User: The target is endoribonuclease YbeY from Zetaproteobacteria.

Target sequence: MSESRLDIIVDDELAEDFTPPENIAAAVQAACSVAGFQNEPMLCIRFAGDAEVRELNSQWRGLDCVTDVLSFPMQDDSDAIDPNQSLGDIALALPFVQQEAGRLGLPQADHILHLIVHATLHLLDYDHIDDEEAAQMQQLERQAMQQLGLHDPYPELSQ

Starting minibinder sequence: VSERILEMEVRLLKRVLRDFDFSDETRQEFEELLAAGTAEGLDRIRESLDPEIREYIRRRVRV

A model of the two together, with the target as the first chain:
Amino acid sequence: MSESRLDIIVDDELAEDFTPPENIAAAVQAACSVAGFQNEPMLCIRFAGDAEVRELNSQWRGLDCVTDVLSFPMQDDSDAIDPNQSLGDIALALPFVQQEAGRLGLPQADHILHLIVHATLHLLDYDHIDDEEAAQMQQLERQAMQQLGLHDPYPELSQ
Amino acid sequence: VSERILEMEVRLLKRVLRDFDFSDETRQEFEELLAAGTAEGLDRIRESLDPEIREYIRRRVRV
Repeated sequence: MSESRLDIIVDDELAEDFTPPENIAAAVQAACSVAGFQNEPMLCIRFAGDAEVRELNSQWRGLDCVTDVLSFPMQDDSDAIDPNQSLGDIALALPFVQQEAGRLGLPQADHILHLIVHATLHLLDYDHIDDEEAAQMQQLERQAMQQLGLHDPYPELSQ
Repeated sequence: VSERILEMEVRLLKRVLRDFDFSDETRQEFEELLAAGTAEGLDRIRESLDPEIREYIRRRVRV
């Protein structure tokens, strides 16, 4: 089944109090659909503590701070992506994400699903380095969220 | 450091090994360290990477 191609992991310290949203596979597939990736993706999603994500951010990006999500792509060009190999890994800082959802007035599951759409697009080699790339990626995120029946993650852009 | 974090880092470094040229000796050393999968071994690999490769990684790991 499509879920056998996704590896969804909750770190032990979090697992007693957190169950991942049921619609993670749908979020991944929505991101793939809007990006034009027609195969079933392979990737790993890990829910981790803030300290672990901060350490990853420091070690690999040189930024000693927590962030909500990190994406670790295994393939580099969307035209050359091999559907029989993993797209890569996604790590979410669960406590930070939960607090962030609170500040945004969003259900935690909805915010998590947006971050998974966002990170999946990064694994498919979309980026937001300049304004043109950011506008393209944001539009794809909005389309994927609409397919999921979820909120508009960039409401200021619909004005 | 949890075993799942080390697995993620191993996968990233295996991509680096695939995508960049290394001497046969260095490649063999890195492959042995990756197979062992210890935090100490991964730190050794990361600290030995040329600035070009470190910048590539920094740009590819995204928020």

Model: All structures and outcomes here come from computational prediction, and no binding has been measured.

User: Is the binder swap V61I a gain or a loss for binding?

Model: Seemingly neither; the prediction is a wash. V61, in the binder's C-terminal tail, rests against target R61 and F72, and its backbone hydrogen-bonds to that arginine. Isoleucine keeps all this and also reaches target W60 and L70, but binder R62 loses a hydrogen bond to target S71, and binder V63 leaves target R61. These changes may cancel out. The starting design remains the baseline.

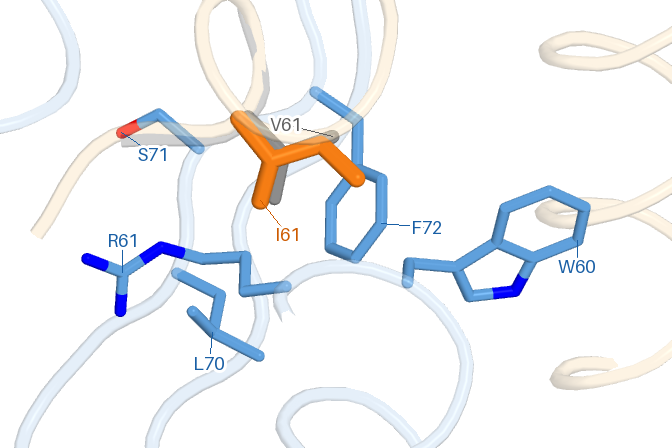
V61I near target W60, R61, L70 and F72, with the old side chain gray, the new one orange and target residues blue. The close-ups each come from a single predicted structure, whose polar contacts are dashed; the text goes by what most predictions agree on, which may be fewer bonds.

User: If the R62S variant were built, would it beat the baseline?

Model: Probably not; they are predicted to be even. Serine gives up this tail residue's salt bridges to target D125 and D127, while keeping the contact with target H122 and the backbone-to-backbone hydrogen bond with target S71. The salt bridges therefore look dispensable, but the swap is not kept.

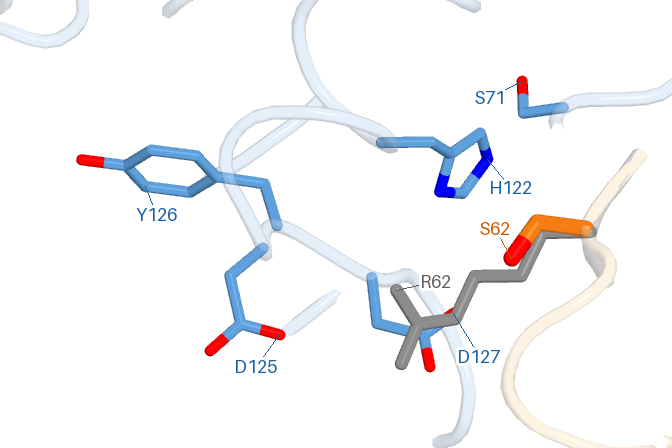
R62S beside target S71, H122, D125 and D127.

User: What is the expected outcome of R4A?

Model: Binding is predicted to be unchanged. R4, in the binder's first helix, lies against target I9 and R46. Alanine loses the isoleucine but still touches the arginine and forms a backbone hydrogen bond to it, while binder S2 loses its own bond there. The long side chain seems unnecessary, and the baseline stands.

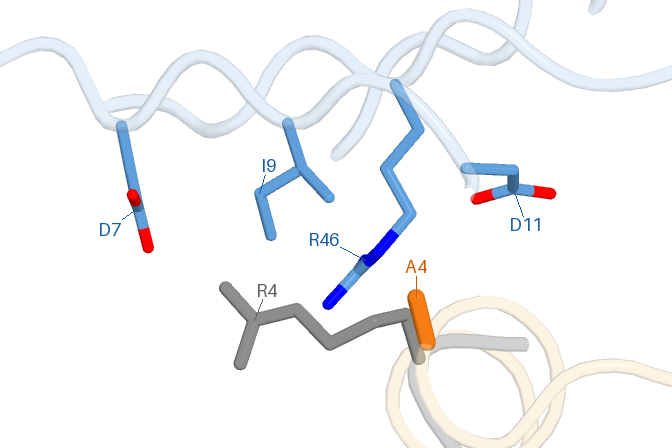
R4A with target D7, I9, D11 and R46.

User: Does V61Q disrupt association with the target?

Model: Yes, the predicted association is weaker, so valine stays. No reliable pose emerges, leaving the new contacts unknown. Since valine and isoleucine both suit the spot beside target F72, a polar amide may be a poor substitute for their hydrophobic surface.

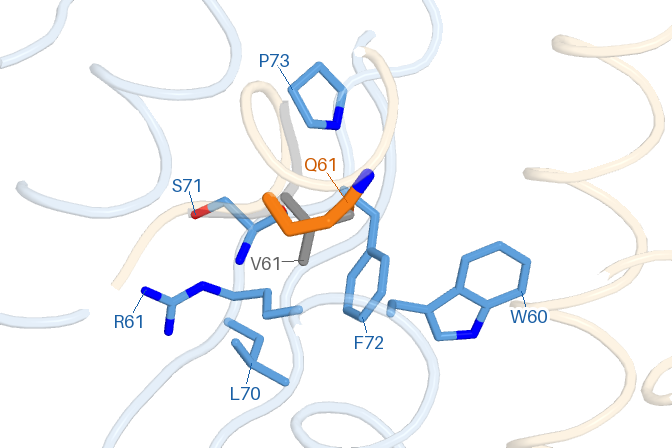
V61Q among target W60, R61, L70 and F72.

User: Characterise the outcome of I5W with M8Y.

Model: Predicted binding is impaired, and both swaps are dropped. On the binder's first helix, I5 meets target R46, E52 and L56, while M8 meets target R46, F72 and D89. Two bulky rings may crowd this surface, but the variant cannot be placed with confidence, and neither swap can be singled out.

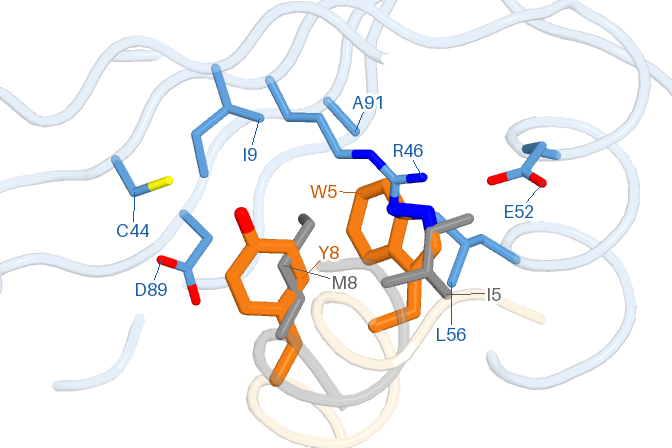
I5W and M8Y near target R46, E52, L56 and D89.

User: Is R11A with R60N expected to keep, gain or lose binding?

Model: It is expected to lose binding, so the baseline holds. Binder R11 touches target M74 and forms a salt bridge with target D89. Binder R60, in the fourth helix, contacts target P73, Q75 and D76 and pairs with target D125. Removing both positive charges may weaken attraction to these acidic patches, though there is no dependable pose to check.

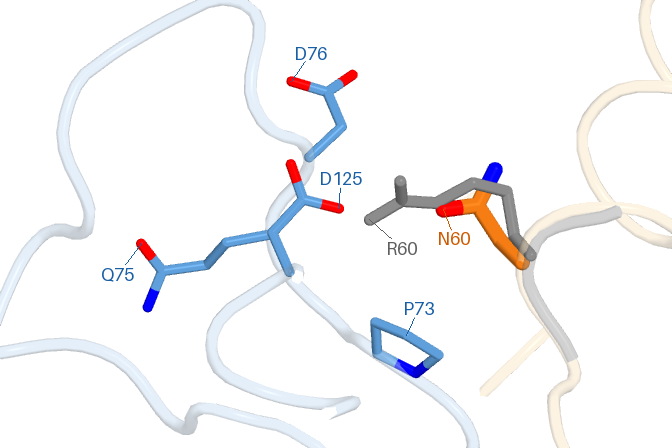
R60N beside target P73, Q75, D76 and D125.

User: Is I5V with M8K a gain or a loss?

Model: A large predicted loss, with no settled pose, and the pair is discarded. Valine offers less surface to target L56, and lysine puts a charge where methionine meets target F72 and the positive R46. Either could hurt, despite the acidic target D89 nearby.

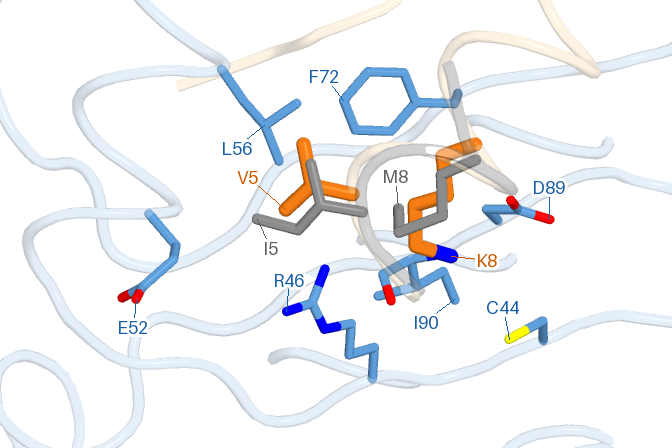
M8K and I5V laid onto the baseline's pose, near target R46, L56, F72 and D89.

User: Would a variant with R60K and R62H beat the baseline?

Model: Probably not; the predictions put them level, so both arginines stay. Binder K60 only grazes target S71, P73 and D125. Binder H62 loses the salt bridges but retains its backbone pairing with target S71 and its contacts with target H122 and D127. Again, the backbone at position 62 seems to matter more than the charge.

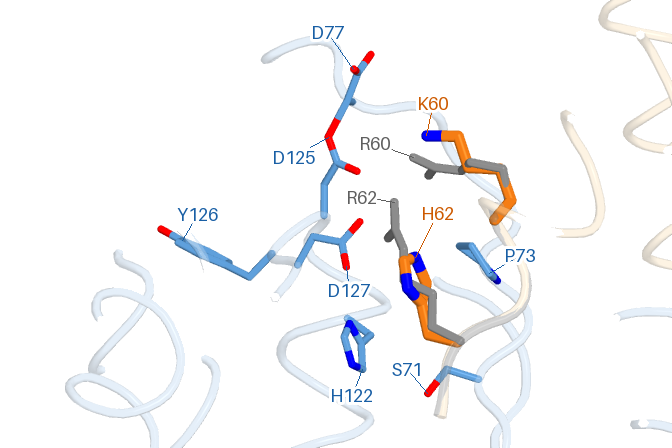
R62H and R60K with target S71, P73, H122, D125 and D127.

User: What outcome is expected from R58W?

Model: Diminished binding is predicted, and the swap is set aside. R58, in the binder's fourth helix, leans on target R61. A rigid indole may fit less readily than a flexible arginine, but without a trustworthy pose the cause stays open.

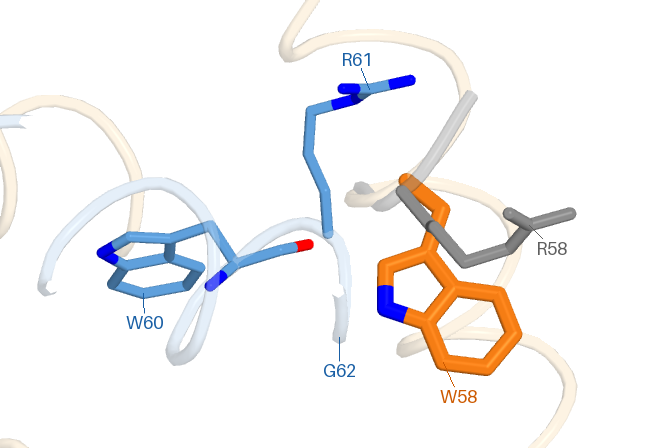
R58W near target W60, R61 and G62.

User: Does R60A disrupt association?

Model: No, modelled association is unaffected, and the baseline is unchanged. Alanine merely brushes target S71 and P73, giving up the hydrogen bond to target Q75 and the salt bridge to target D125. Binder R60 thus seems expendable. That casts suspicion on R11A in the earlier pair, although asparagine need not behave like alanine.

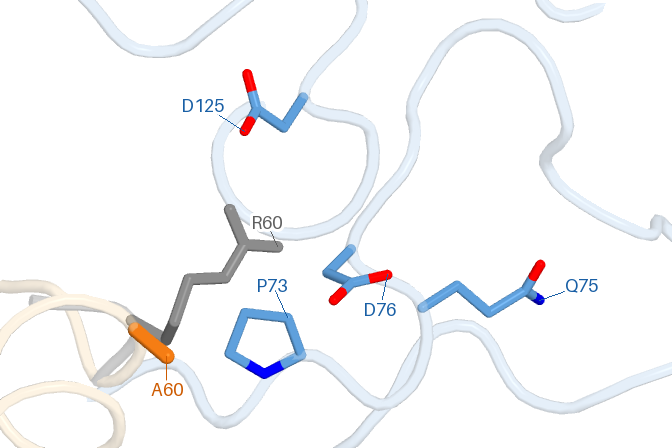
R60A beside target P73, Q75, D76 and D125.

User: Characterise the outcome of I5D.

Model: Computed binding is impaired, so isoleucine stays. The variant has no reliable placement, but the old contacts suggest a reason: aspartate removes hydrophobic surface from target L56 and brings a negative charge close to target E52.

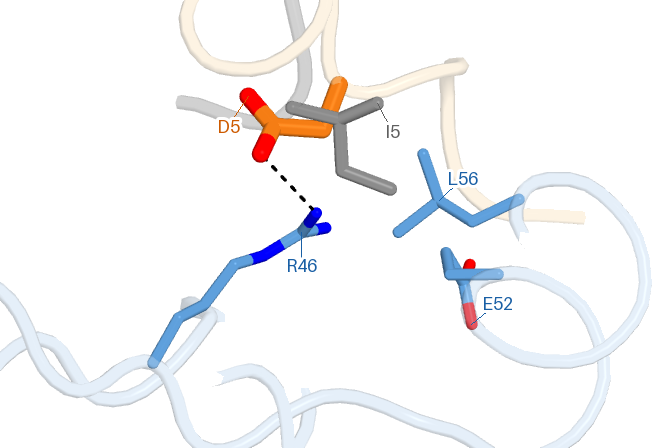
I5D with target R46, E52 and L56.

User: Should S2D with V63W keep, gain or lose binding?

Model: It is predicted to lose binding, and neither swap is kept. Binder S2, near the N-terminus, hydrogen-bonds to target R46. At the other end, binder V63 nestles against target R61 and T67 while its backbone hydrogen-bonds to target H118, H122 and H128. Tryptophan might dislodge that terminus, but the pose is uncertain and S2D could also contribute.

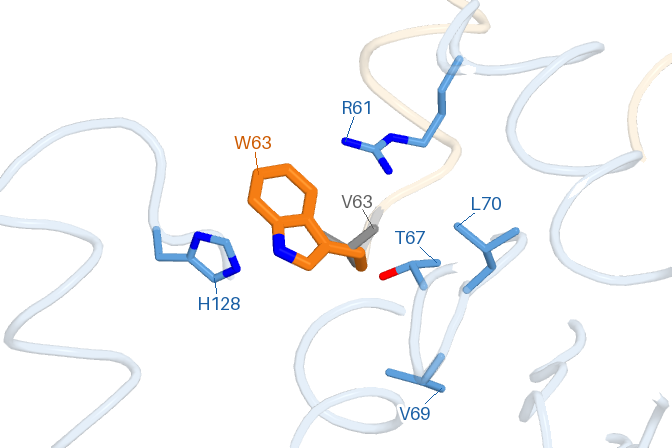
V63W near target R61, T67, V69 and H128.

User: Is S2D with R11W a gain or a loss?

Model: A loss, by prediction, leaving the baseline in place. No clear pose emerges, but tryptophan cannot reproduce binder R11's salt bridge with target D89. Both steps that remove R11 fare worse, yet so do both containing S2D, so the blame is unresolved.

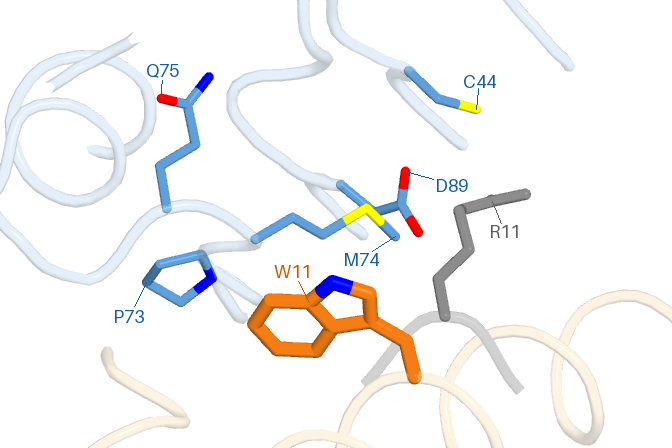
R11W beside target C44, M74 and D89.

User: Would the Y56W variant beat the baseline?

Model: Most likely yes, by a wide predicted margin, and it becomes the new baseline. Y56, in the binder's fourth helix, only skims target D76, and tryptophan has no persistent contact with the target. Binder R60 even loses its bonds to target Q75 and D125. The contacts do not explain the gain; the larger ring might steady the binder's own fold, but that is conjecture.

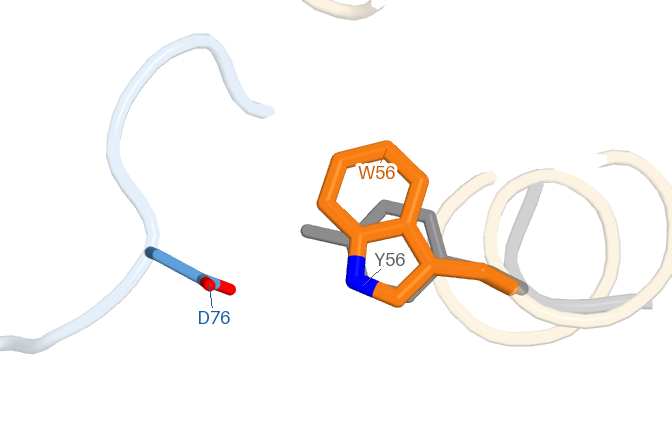
Y56W with target D76.

User: What is expected from M8L with L12F?

Model: Improved binding is predicted, and both swaps join W56 in the baseline. Before this step, binder M8 touches target R46, D89 and A91; leucine instead meets target F72 and D89. One helical turn along, binder F12 keeps leucine's contacts with target W60 and F72 and adds target P73. Binder R4 also gains a salt bridge to target D12, though binder R11 moves near the like-charged target R46. A phenyl ring plausibly suits this aromatic and proline surface, but the credit belongs to the pair.

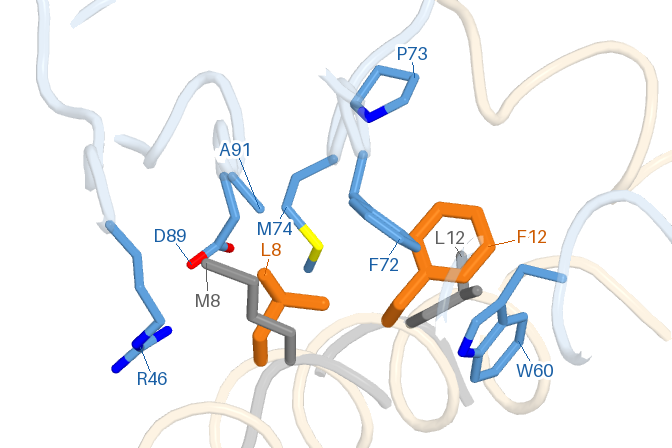
M8L and L12F among target R46, W60, F72, P73 and D89.

User: Does V1A with I5M disrupt association?

Model: No, predicted association is about the same, and the pair is not carried forward. The binder's first residue trades contact with target E55 for a backbone hydrogen bond to target R46. Methionine retains target E52 and L56 and reaches that same arginine, which loses its salt bridge with binder E7. Position 5 appears to tolerate another hydrophobic chain of similar size.

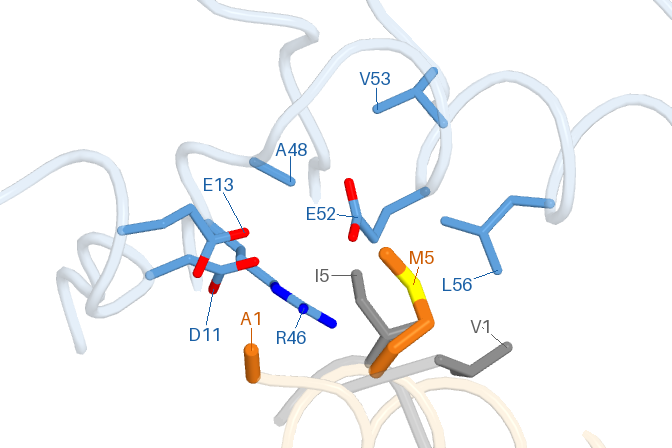
I5M and V1A near target R46, E52 and L56.

User: Characterise the outcome of L8Y.

Model: Predicted binding is severely impaired, so leucine stays. Tyrosine keeps target F72 and D89, adds target C44, R46, I90 and A91, and hydrogen-bonds to the target backbone at R46 and I90. These extra contacts do not account for the loss. Wedging a large ring and its hydroxyl against the target's strands may cost more than it returns, which would also fit the earlier step containing M8Y.

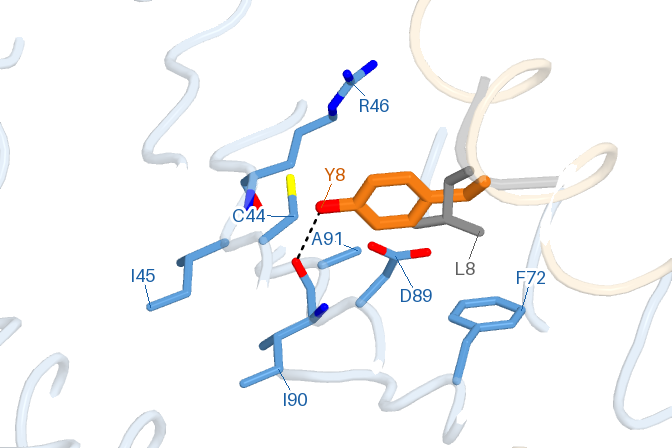
L8Y among target C44, R46, F72, D89, I90 and A91.

User: Is R4S with E9Q expected to keep, gain or lose binding?

Model: It is expected to keep it, without displacing the baseline. Serine gives up arginine's contacts with target I9, V10 and D12, but hydrogen-bonds to target D11 and stays against target R46. Binder Q9, like glutamate, lies on target L56 and W60 and hydrogen-bonds to the tryptophan. Reach and hydrogen bonding seem more important there than charge.

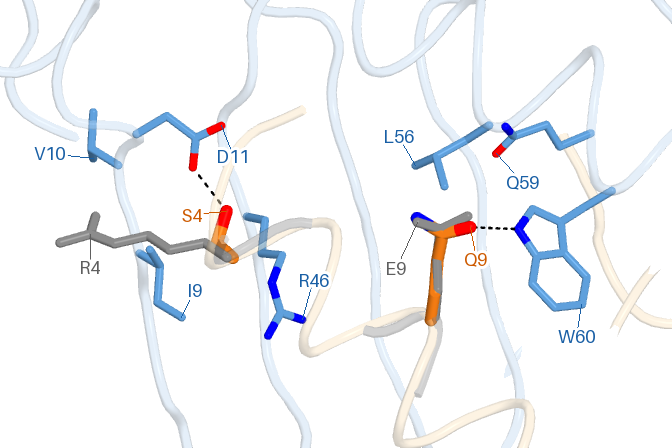
R4S and E9Q with target D11, R46, L56 and W60.

User: Is E9D with F12I a gain or a loss?

Model: A large loss is predicted, and the pair is rejected. The shorter aspartate still hydrogen-bonds to target W60 but no longer reaches target L56. Isoleucine keeps target W60 and F72 but loses target P73, as does binder R15. Thinner packing along the first helix is a plausible cause, though the two effects cannot be separated.

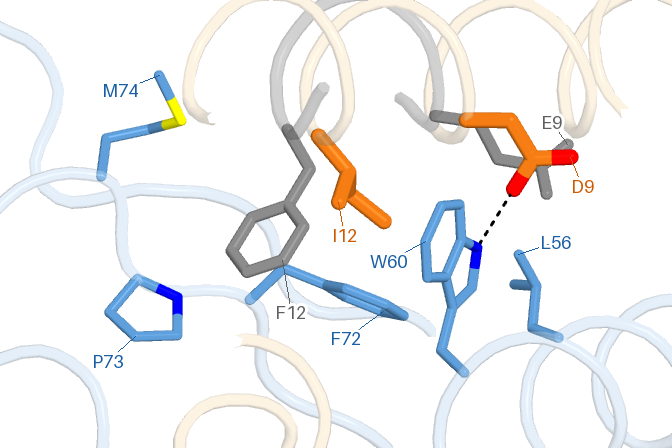
F12I and E9D near target L56, W60, F72 and P73.

User: Which design is best overall, and what does this target want from a binder?

Model: The best carries M8L, L12F and Y56W. It is predicted to bind far better than the starting design, with a confidently modelled interface.

Final sequence: VSERILELEVRFLKRVLRDFDFSDETRQEFEELLAAGTAEGLDRIRESLDPEIREWIRRRVRV

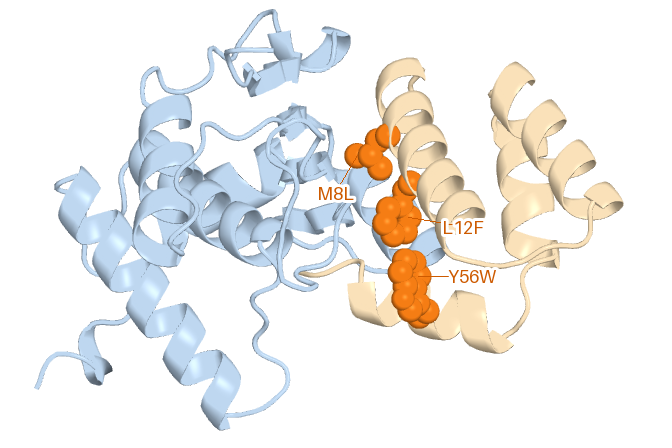
The final complex, with the target pale blue, the binder pale orange and side chains that differ from the start as orange spheres.

The predictions favor a first helix that presents a hydrophobic face to target L56, W60, F72 and P73. On the binder, that means isoleucine or perhaps methionine at 5, leucine at 8 together with phenylalanine at 12, and glutamate or glutamine at 9, long enough to touch target L56 while bonding to target W60. Binder R11, facing target D89, is worth retaining, although it is never changed alone.

Toward the binder's C-terminus, they favor tryptophan at 56 despite its lack of steady target contact, arginine over tryptophan at 58, and valine or isoleucine at 61. The tail's backbone bonds to target S71, H118, H122 and H128, and a small valine at 63 is the safer choice. Binder positions 4, 60 and 62 can give up arginine with little predicted effect.

The swaps to avoid on their own are aspartate at 5, tyrosine at 8, tryptophan at 58 and glutamine at 61. Among the pairs, I5V with M8K and E9D with F12I carry large predicted losses. Overall, the predictions favor well-fitted hydrophobic side chains at the centre of the interface over added bulk or charge.